The target was a 158-residue portion of beta-L-arabinobiosidase (HypBA2) from Bifidobacterium longum subsp. longum. Its site was a surface of strands and adjoining loops, where aromatic and small nonpolar side chains lay among charged ones, and the binder was an antibody Fv. All structures and binding outcomes described here were computed, and none rests on an experimental measurement.

Target sequence: TNVDSASKSTTNVAKDADVTGTTYAEKDTNYPAKNAVDGKTVMESFWGTKGSENKTDTLNIKFKDGKQKIDDIRLYFYQSSSSQTISGYAEPANYKLEYQKDDGTWAPIADQVRTPNYAGANYNRIQFTPVETTTIRVTFTPQAGMAVGVKEIEAYNT

Starting design: VH: QVQLVQSGAEVKKPGASVKVSCKAFGYTFYDYYLHWVRQAPGQGLEWVGSINPNQGDTIYAQKFQGRVTMTRDTSISTAYMELSRLRSDDTAVYYCARDEGFEPWYFDYWGQGTMVTVSS VL: DIQMTQSPSSVSASVGDRVTIACRASQSILDYLNWYQQRPGKAPQLLIYIASRLQSGVPSRFSGSGSGTDFTLTINSLQPEDFATYYCQQDYDYPWTFGGGTKLEIK

Computed backbone of the complex, before any changes:
């Protein structure tokens, strides 16, 4: 069949999203949440939770253009190496994906297929039953003794 | 197709340890969390803990912390739960269960259960 | 820990009846609520996830509703195979806790 707008969507609706509501906000870290939505997956552009005393931290993504239909989220993690000056970062032990319903309450994103199924060190693709929402959030549980760095989160309608 | 097969019933004395096995069939073992849930005779269900078989990371209910160890051997697609310093109130059927995905949102497949009896 | 309270603890009903089982959480769990059926001598089986979504293969006479703290499992037109014990379970935060169960018996 012809590609519809969902299957041809190359538009990352999370780019330049409002990250207000993110825990461990910009004033609390040298690697602010806006770095996760700036369209860059390079090493220096990530939201980092190093120094956070929270058990988990949540990245909040309110789409710039309002309500969007999405079915595909991509997460890119920063991982420290022994040769880098930025230390203490690894992919999370796990992450939880939620969307905001029309009444303002949160719900889990259903029927996810993750590639890889566990949190991968860099690239993670999550496909799911489509939702229409203005806002998503991702809650990260760090590995013991580590912090979480998110280079980018992307959202698509595929 | 998905099947979880557990080791047989055990009778133990107070103070002993028990190790229950759960062998997985019909899916890629290390891609799914595996959970242990127990049920005392005539009682409800109680979560004991979980393991991510890929990384070996575990989460235990606080009441079992220090007495339970969950491990796995990915080469034979098998998870284990060992409970030490057994008490009579540990008498229960112990189930292993898989979630419907990668987080413990729903336990979609359950083993047949392993009865552990702790008596003097 | 999040306490899950089920009511009633047991109910007697006839084939064809409509039965409603309640589950209450000690704090908001959003939609993170699952329902299981356990027939005598068997392991539990998943019926409902995310409060209201039916697991594949579960008959449409089962339905779930609720959000936040108050949840309901409804069974319309009971069948002989529905006489079992039903458990709710939250997966909002660990430890993942279950309700005490509701035993559905034939009248």

Residues are numbered sequentially along each chain, not by an antibody scheme. Binder residues carry the prefix VH or VL, and numbered residues without a prefix belong to the target. In the starting model, the VH loops reached Tyr95, Pro108, Gln112, Arg114, Asn117 and Tyr118, while VL covered Lys96, Glu98, Lys101 and the stretch from Trp106 to Asp111. Each design was made from, and compared with, the best one up to that point, called the working design.

The first design changed VH Ser50 to Arg, in CDR-H2, and was predicted to bind better. The serine had made no lasting contact with the target, whereas the longer arginine hydrogen-bonded to the backbone of Ala93. Elsewhere, VH Tyr33 settled against Tyr118 and VL Tyr94 gained a backbone hydrogen bond to Lys55, although VL Asp31 lost its salt bridge with Lys101. The benefit plausibly came from a donor long enough to reach the target's main chain. This became the working design.

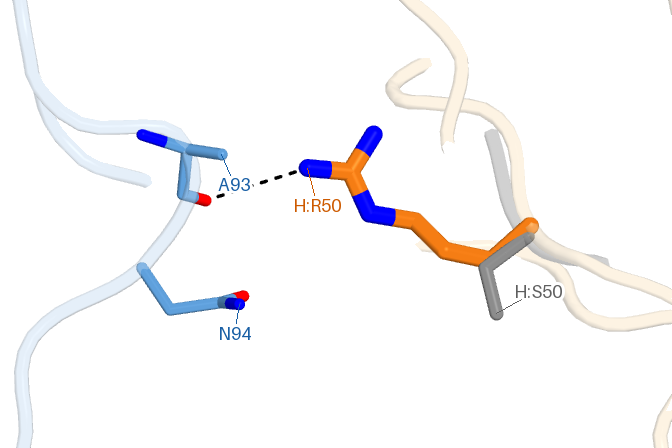
VH Ser50 to Arg beside Ala93 and Asn94, with the old binder laid onto the new pose, the old side chain in gray, the new one in orange and target residues in blue. The close-ups each come from a single predicted structure, whose polar contacts are dashed; the text follows the consensus of the predictions, so the two can differ.

Changing VH Trp105 to Phe, in CDR-H3, left predicted binding about the same. The tryptophan had only grazed Asn94 and Tyr95, and the phenylalanine rested against Asn94. Hydrogen bonds appeared from VH Gln55 to the Gly120 backbone and from the VH Glu103 backbone to Gln112, without a net advantage. Either aromatic ring seemed acceptable, and the tryptophan was kept.

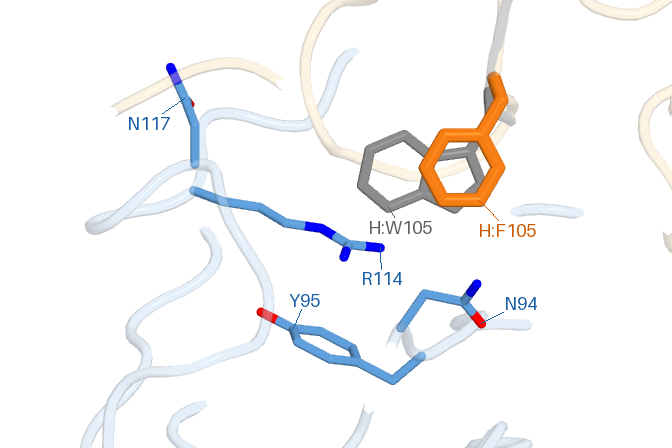
VH Trp105 to Phe, shown with Asn94, Tyr95, Arg114 and Asn117.

With VL Leu30 to Arg, in CDR-L1, the Fv was predicted to bind far worse. The leucine had lain against Trp106, but the variant could not be placed reliably on the target. Exchanging a compact nonpolar partner of that indole ring for a long, charged side chain may have disrupted the fit. The substitution was dropped.

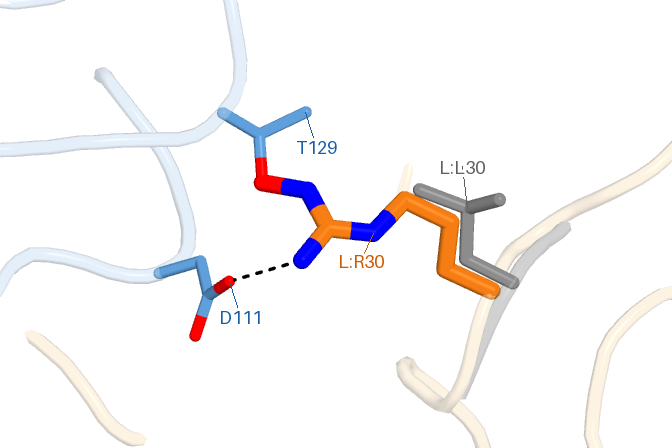
VL Leu30 to Arg, with Asp111 and Thr129 drawn and the old binder laid onto the new pose.

The next design, VL Pro95 to His in CDR-L3, was also predicted to bind far worse. The proline had made only marginal contact with Lys55, and the variant had no dependable binding orientation. So slight a contact does not explain the result, although proline restricts the backbone and may have held the loop in shape. It was retained.

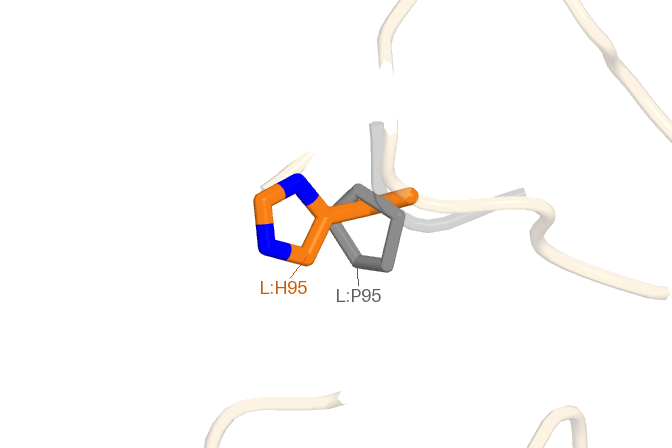
VL Pro95 to His, with the old binder laid onto the new pose and no target residue near enough to draw.

In the same loop, VL Asp93 to Asn gave a design predicted to bind much worse. The aspartate had formed a salt bridge with Lys55, and with asparagine the modelled complex became uncertain. Because the two side chains are almost equal in size, loss of the negative charge was the likeliest cause. The working design was unchanged.

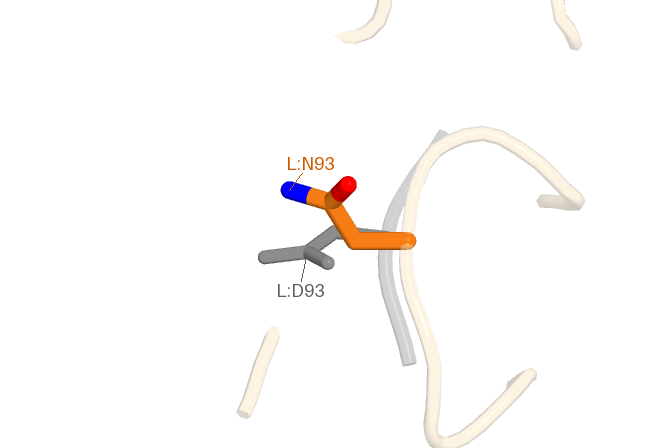
VL Asp93 to Asn, with the old binder overlaid on the new pose and no target residue within drawing range.

The design carrying VL Ile50 to Leu, in CDR-L2, was predicted to bind slightly better. In the working design the isoleucine had contacted Ala110, while the leucine lay against both Pro108 and Ala110. Moving the branch point outward apparently suited this small nonpolar patch, though the hydrogen bond from framework residue VL Tyr49 to Asp111 was lost. The leucine was carried forward alongside VH Arg50.

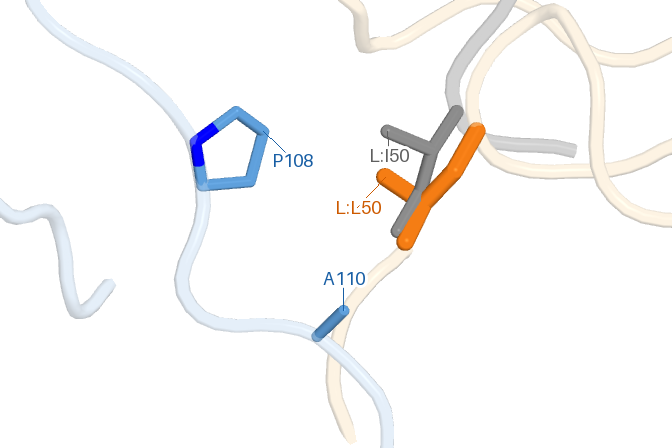
VL Ile50 to Leu beside Pro108 and Ala110.

Substituting VL Tyr32 to His, in CDR-L1, made predicted binding far worse. The tyrosine had fitted against Lys96, Glu98 and Pro108 and hydrogen-bonded to Glu98, whereas no trustworthy arrangement emerged for the variant. Histidine is also aromatic and polar, but it was probably too short to provide the same surface and reach the carboxylate. The tyrosine stayed.

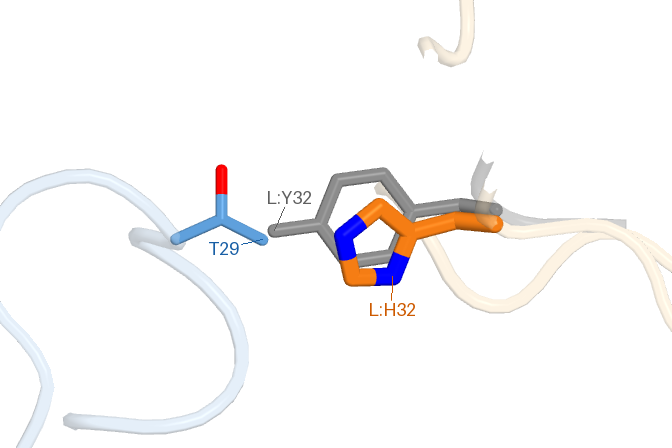
VL Tyr32 to His, with Thr29 drawn and the old binder laid onto the new pose.

A design combining VH Tyr30 to Ile, in CDR-H1, with VL Leu30 to Ser was predicted to bind worse. Both side chains at VH position 30 merely brushed Tyr118. The serine replaced the leucine's packing against Trp106 with a hydrogen bond to that residue's backbone. New contacts formed with Ala93, Val113 and Asn117, but hydrogen bonds were lost from VH Tyr33 to the Ala119 backbone and from VL Tyr32 to Glu98. Reduced nonpolar contact with Trp106 was a reasonable explanation, although this design alone could not separate the substitutions. Neither was kept.

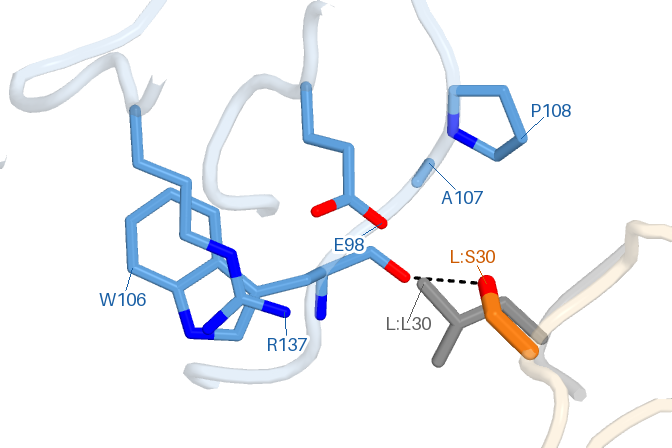
VL Leu30 to Ser, shown with Glu98, Trp106, Ala107, Pro108 and Arg137.

Pairing VH Gln55 to His, in CDR-H2, with VL Arg53 to Asn, in CDR-L2, produced an Fv predicted to bind far worse. The glutamine had scarcely reached Glu91, while the arginine had formed a salt bridge with Asp111. The variant's placement was too uncertain for its contacts to be read. Removal of the salt bridge may have mattered, but a poor fit of the histidine could not be excluded, and both substitutions were set aside.

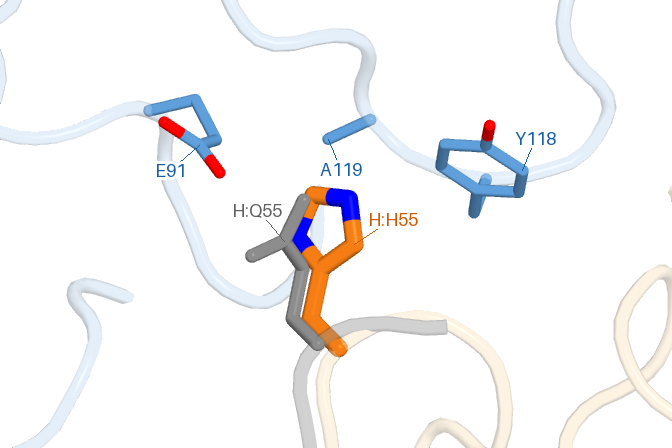
VH Gln55 to His, shown with Glu91, Tyr118 and Ala119.

When VH Tyr33 to Arg, in CDR-H1, was combined with VH Gln55 to Asn, predicted binding was essentially unchanged. The tyrosine had hydrogen-bonded to the backbones of Ala93 and Ala119 and leaned on Tyr118, and the arginine bonded instead to the Asn117 backbone. The asparagine made a hydrogen bond to Glu91. In addition, VH Asp31 and VH Gly101 gained backbone hydrogen bonds to Asn117, and VH Glu103 bonded to Asn94. Gains and losses appeared to cancel, and the working design stood.

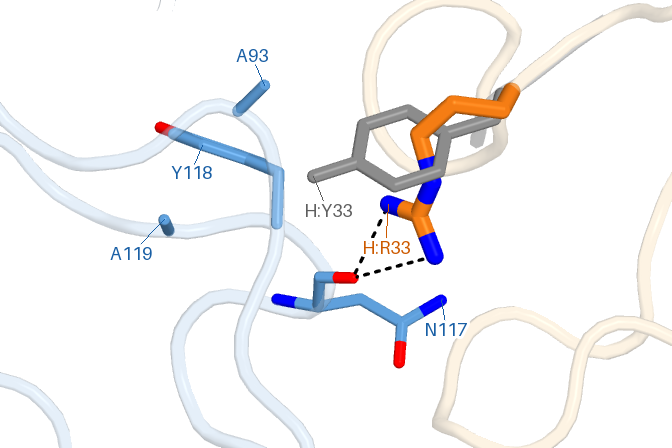
VH Tyr33 to Arg among Ala93, Asn117, Tyr118 and Ala119.

The substitution VL Asp93 to Arg was predicted to make binding far worse. It put a positive side chain where the aspartate had paired with Lys55, and the complex no longer had a well-defined geometry. Together with the asparagine variant, this suggested that the position needed its negative charge, since neither removing nor reversing it was tolerated. The aspartate remained.

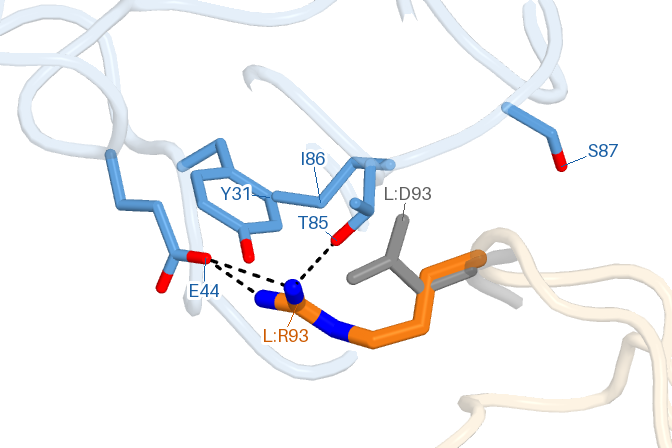
VL Asp93 to Arg, with target residues Tyr31, Glu44, Thr85, Ile86 and Ser87 drawn and the old binder laid onto the new pose.

A design with VH Gln55 to Arg and, in CDR-H3, VH Glu100 to Lys was predicted to bind far better. Where the glutamine had hardly met Glu91, the arginine formed a salt bridge with it, lay along Glu91 and Gln143, and hydrogen-bonded to the backbones of Pro92 and Ala119. VH Glu100 had lacked a stable contact, whereas the lysine made a backbone hydrogen bond to Asn117. Nearby, VH Phe102 gained packing against Asn117, VH Glu103 against Gln112 and VH Trp105 against Tyr95, while VH Tyr33 lost its bond to the Ala119 backbone. A guanidinium group is well suited to a carboxylate flanked by backbone carbonyls, and the lysine may have helped CDR-H3 settle, but neither substitution was tested alone. Both entered the working design.

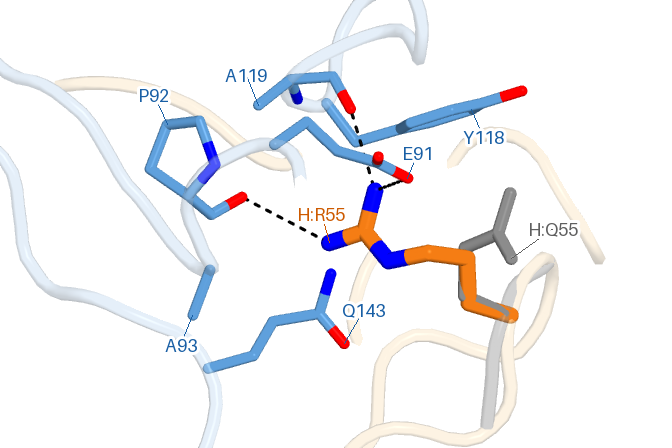
VH Gln55 to Arg among Glu91, Pro92, Ala93, Tyr118, Ala119 and Gln143.

Changing VH Asn52 to Asp, in CDR-H2, made little difference to predicted binding. The asparagine had just skimmed Tyr118, and the aspartate held no persistent contact. VH Arg55 gained a hydrogen bond to the Ala93 backbone as VH Arg50 lost its own, and VH Tyr33 and VH Asn54 no longer rested on Tyr118. The contacts did not make clear why those losses cost so little. The substitution was not adopted.

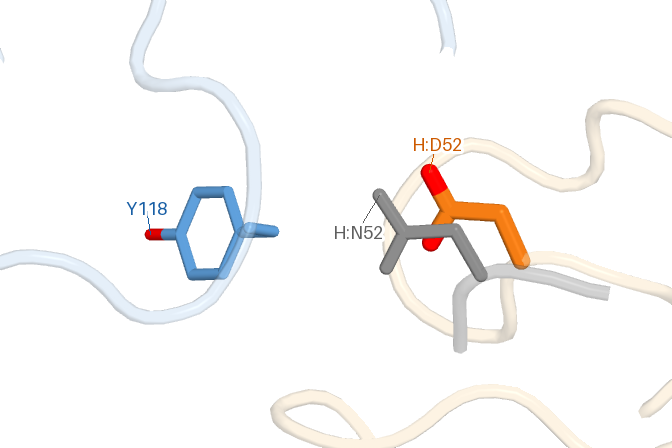
VH Asn52 to Asp beside Tyr118.

On its own, VH Tyr30 to Ile gave a design predicted to bind about as well as the working design. Either side chain only brushed Tyr118, and VH Trp105 lost its packing against Tyr95 without evident penalty. This pointed to VL Leu30 to Ser as the likelier source of the earlier pair's decline, although the working design had changed in between. The tyrosine was left in place.

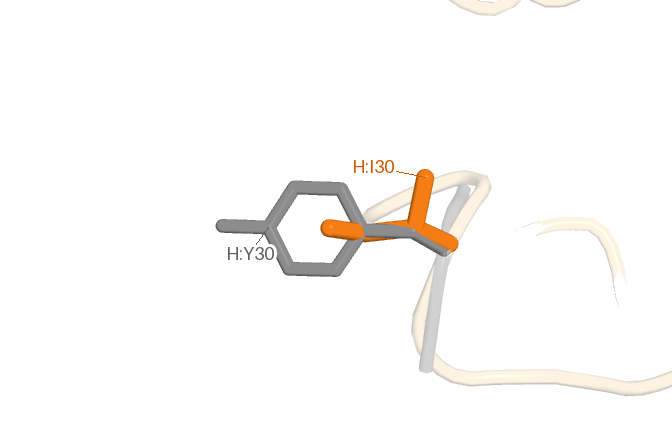
VH Tyr30 to Ile, with no target residue close enough to be drawn.

The best design of the series therefore carried VH Ser50 to Arg, VH Gln55 to Arg, VH Glu100 to Lys and VL Ile50 to Leu. It was predicted to bind far better than the starting design, and its interface was modelled with confidence.

Final design: VH: QVQLVQSGAEVKKPGASVKVSCKAFGYTFYDYYLHWVRQAPGQGLEWVGRINPNRGDTIYAQKFQGRVTMTRDTSISTAYMELSRLRSDDTAVYYCARDKGFEPWYFDYWGQGTMVTVSS VL: DIQMTQSPSSVSASVGDRVTIACRASQSILDYLNWYQQRPGKAPQLLIYLASRLQSGVPSRFSGSGSGTDFTLTINSLQPEDFATYYCQQDYDYPWTFGGGTKLEIK

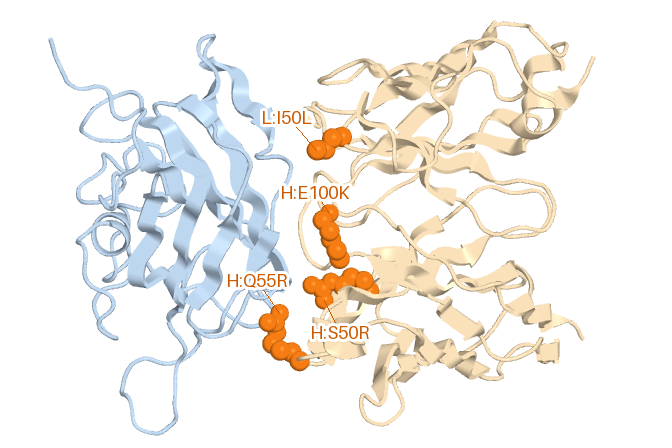
The whole final complex, with the target in pale blue, the binder in pale orange and the side chains that differ from the start as orange spheres.

Overall, the predictions favored long, positively charged hydrogen-bond donors facing Glu91 and the backbone around Pro92, Ala93 and Ala119. These were supplied by VH Arg50 and by VH Arg55, whose benefit was seen only together with VH Lys100. They also favored an acid at VL position 93 opposite Lys55, tyrosine at VL position 32 across Lys96, Glu98 and Pro108, and leucine at VL position 30 against Trp106, with a slight preference for leucine over isoleucine at VL position 50 beside Pro108. Less directly, they supported keeping VL Arg53 opposite Asp111. VH Phe102 and VH Glu103 engaged the region of Gln112 and Arg114 but were never varied, while VH positions 30, 52 and 105 tolerated the alternatives tried. The changes to avoid, on these predictions, were neutralizing or reversing the charge of VL Asp93, shortening VL Tyr32 to histidine, making VL Leu30 charged or probably even polar, and replacing VL Pro95, which seemed to matter despite having little contact with the target.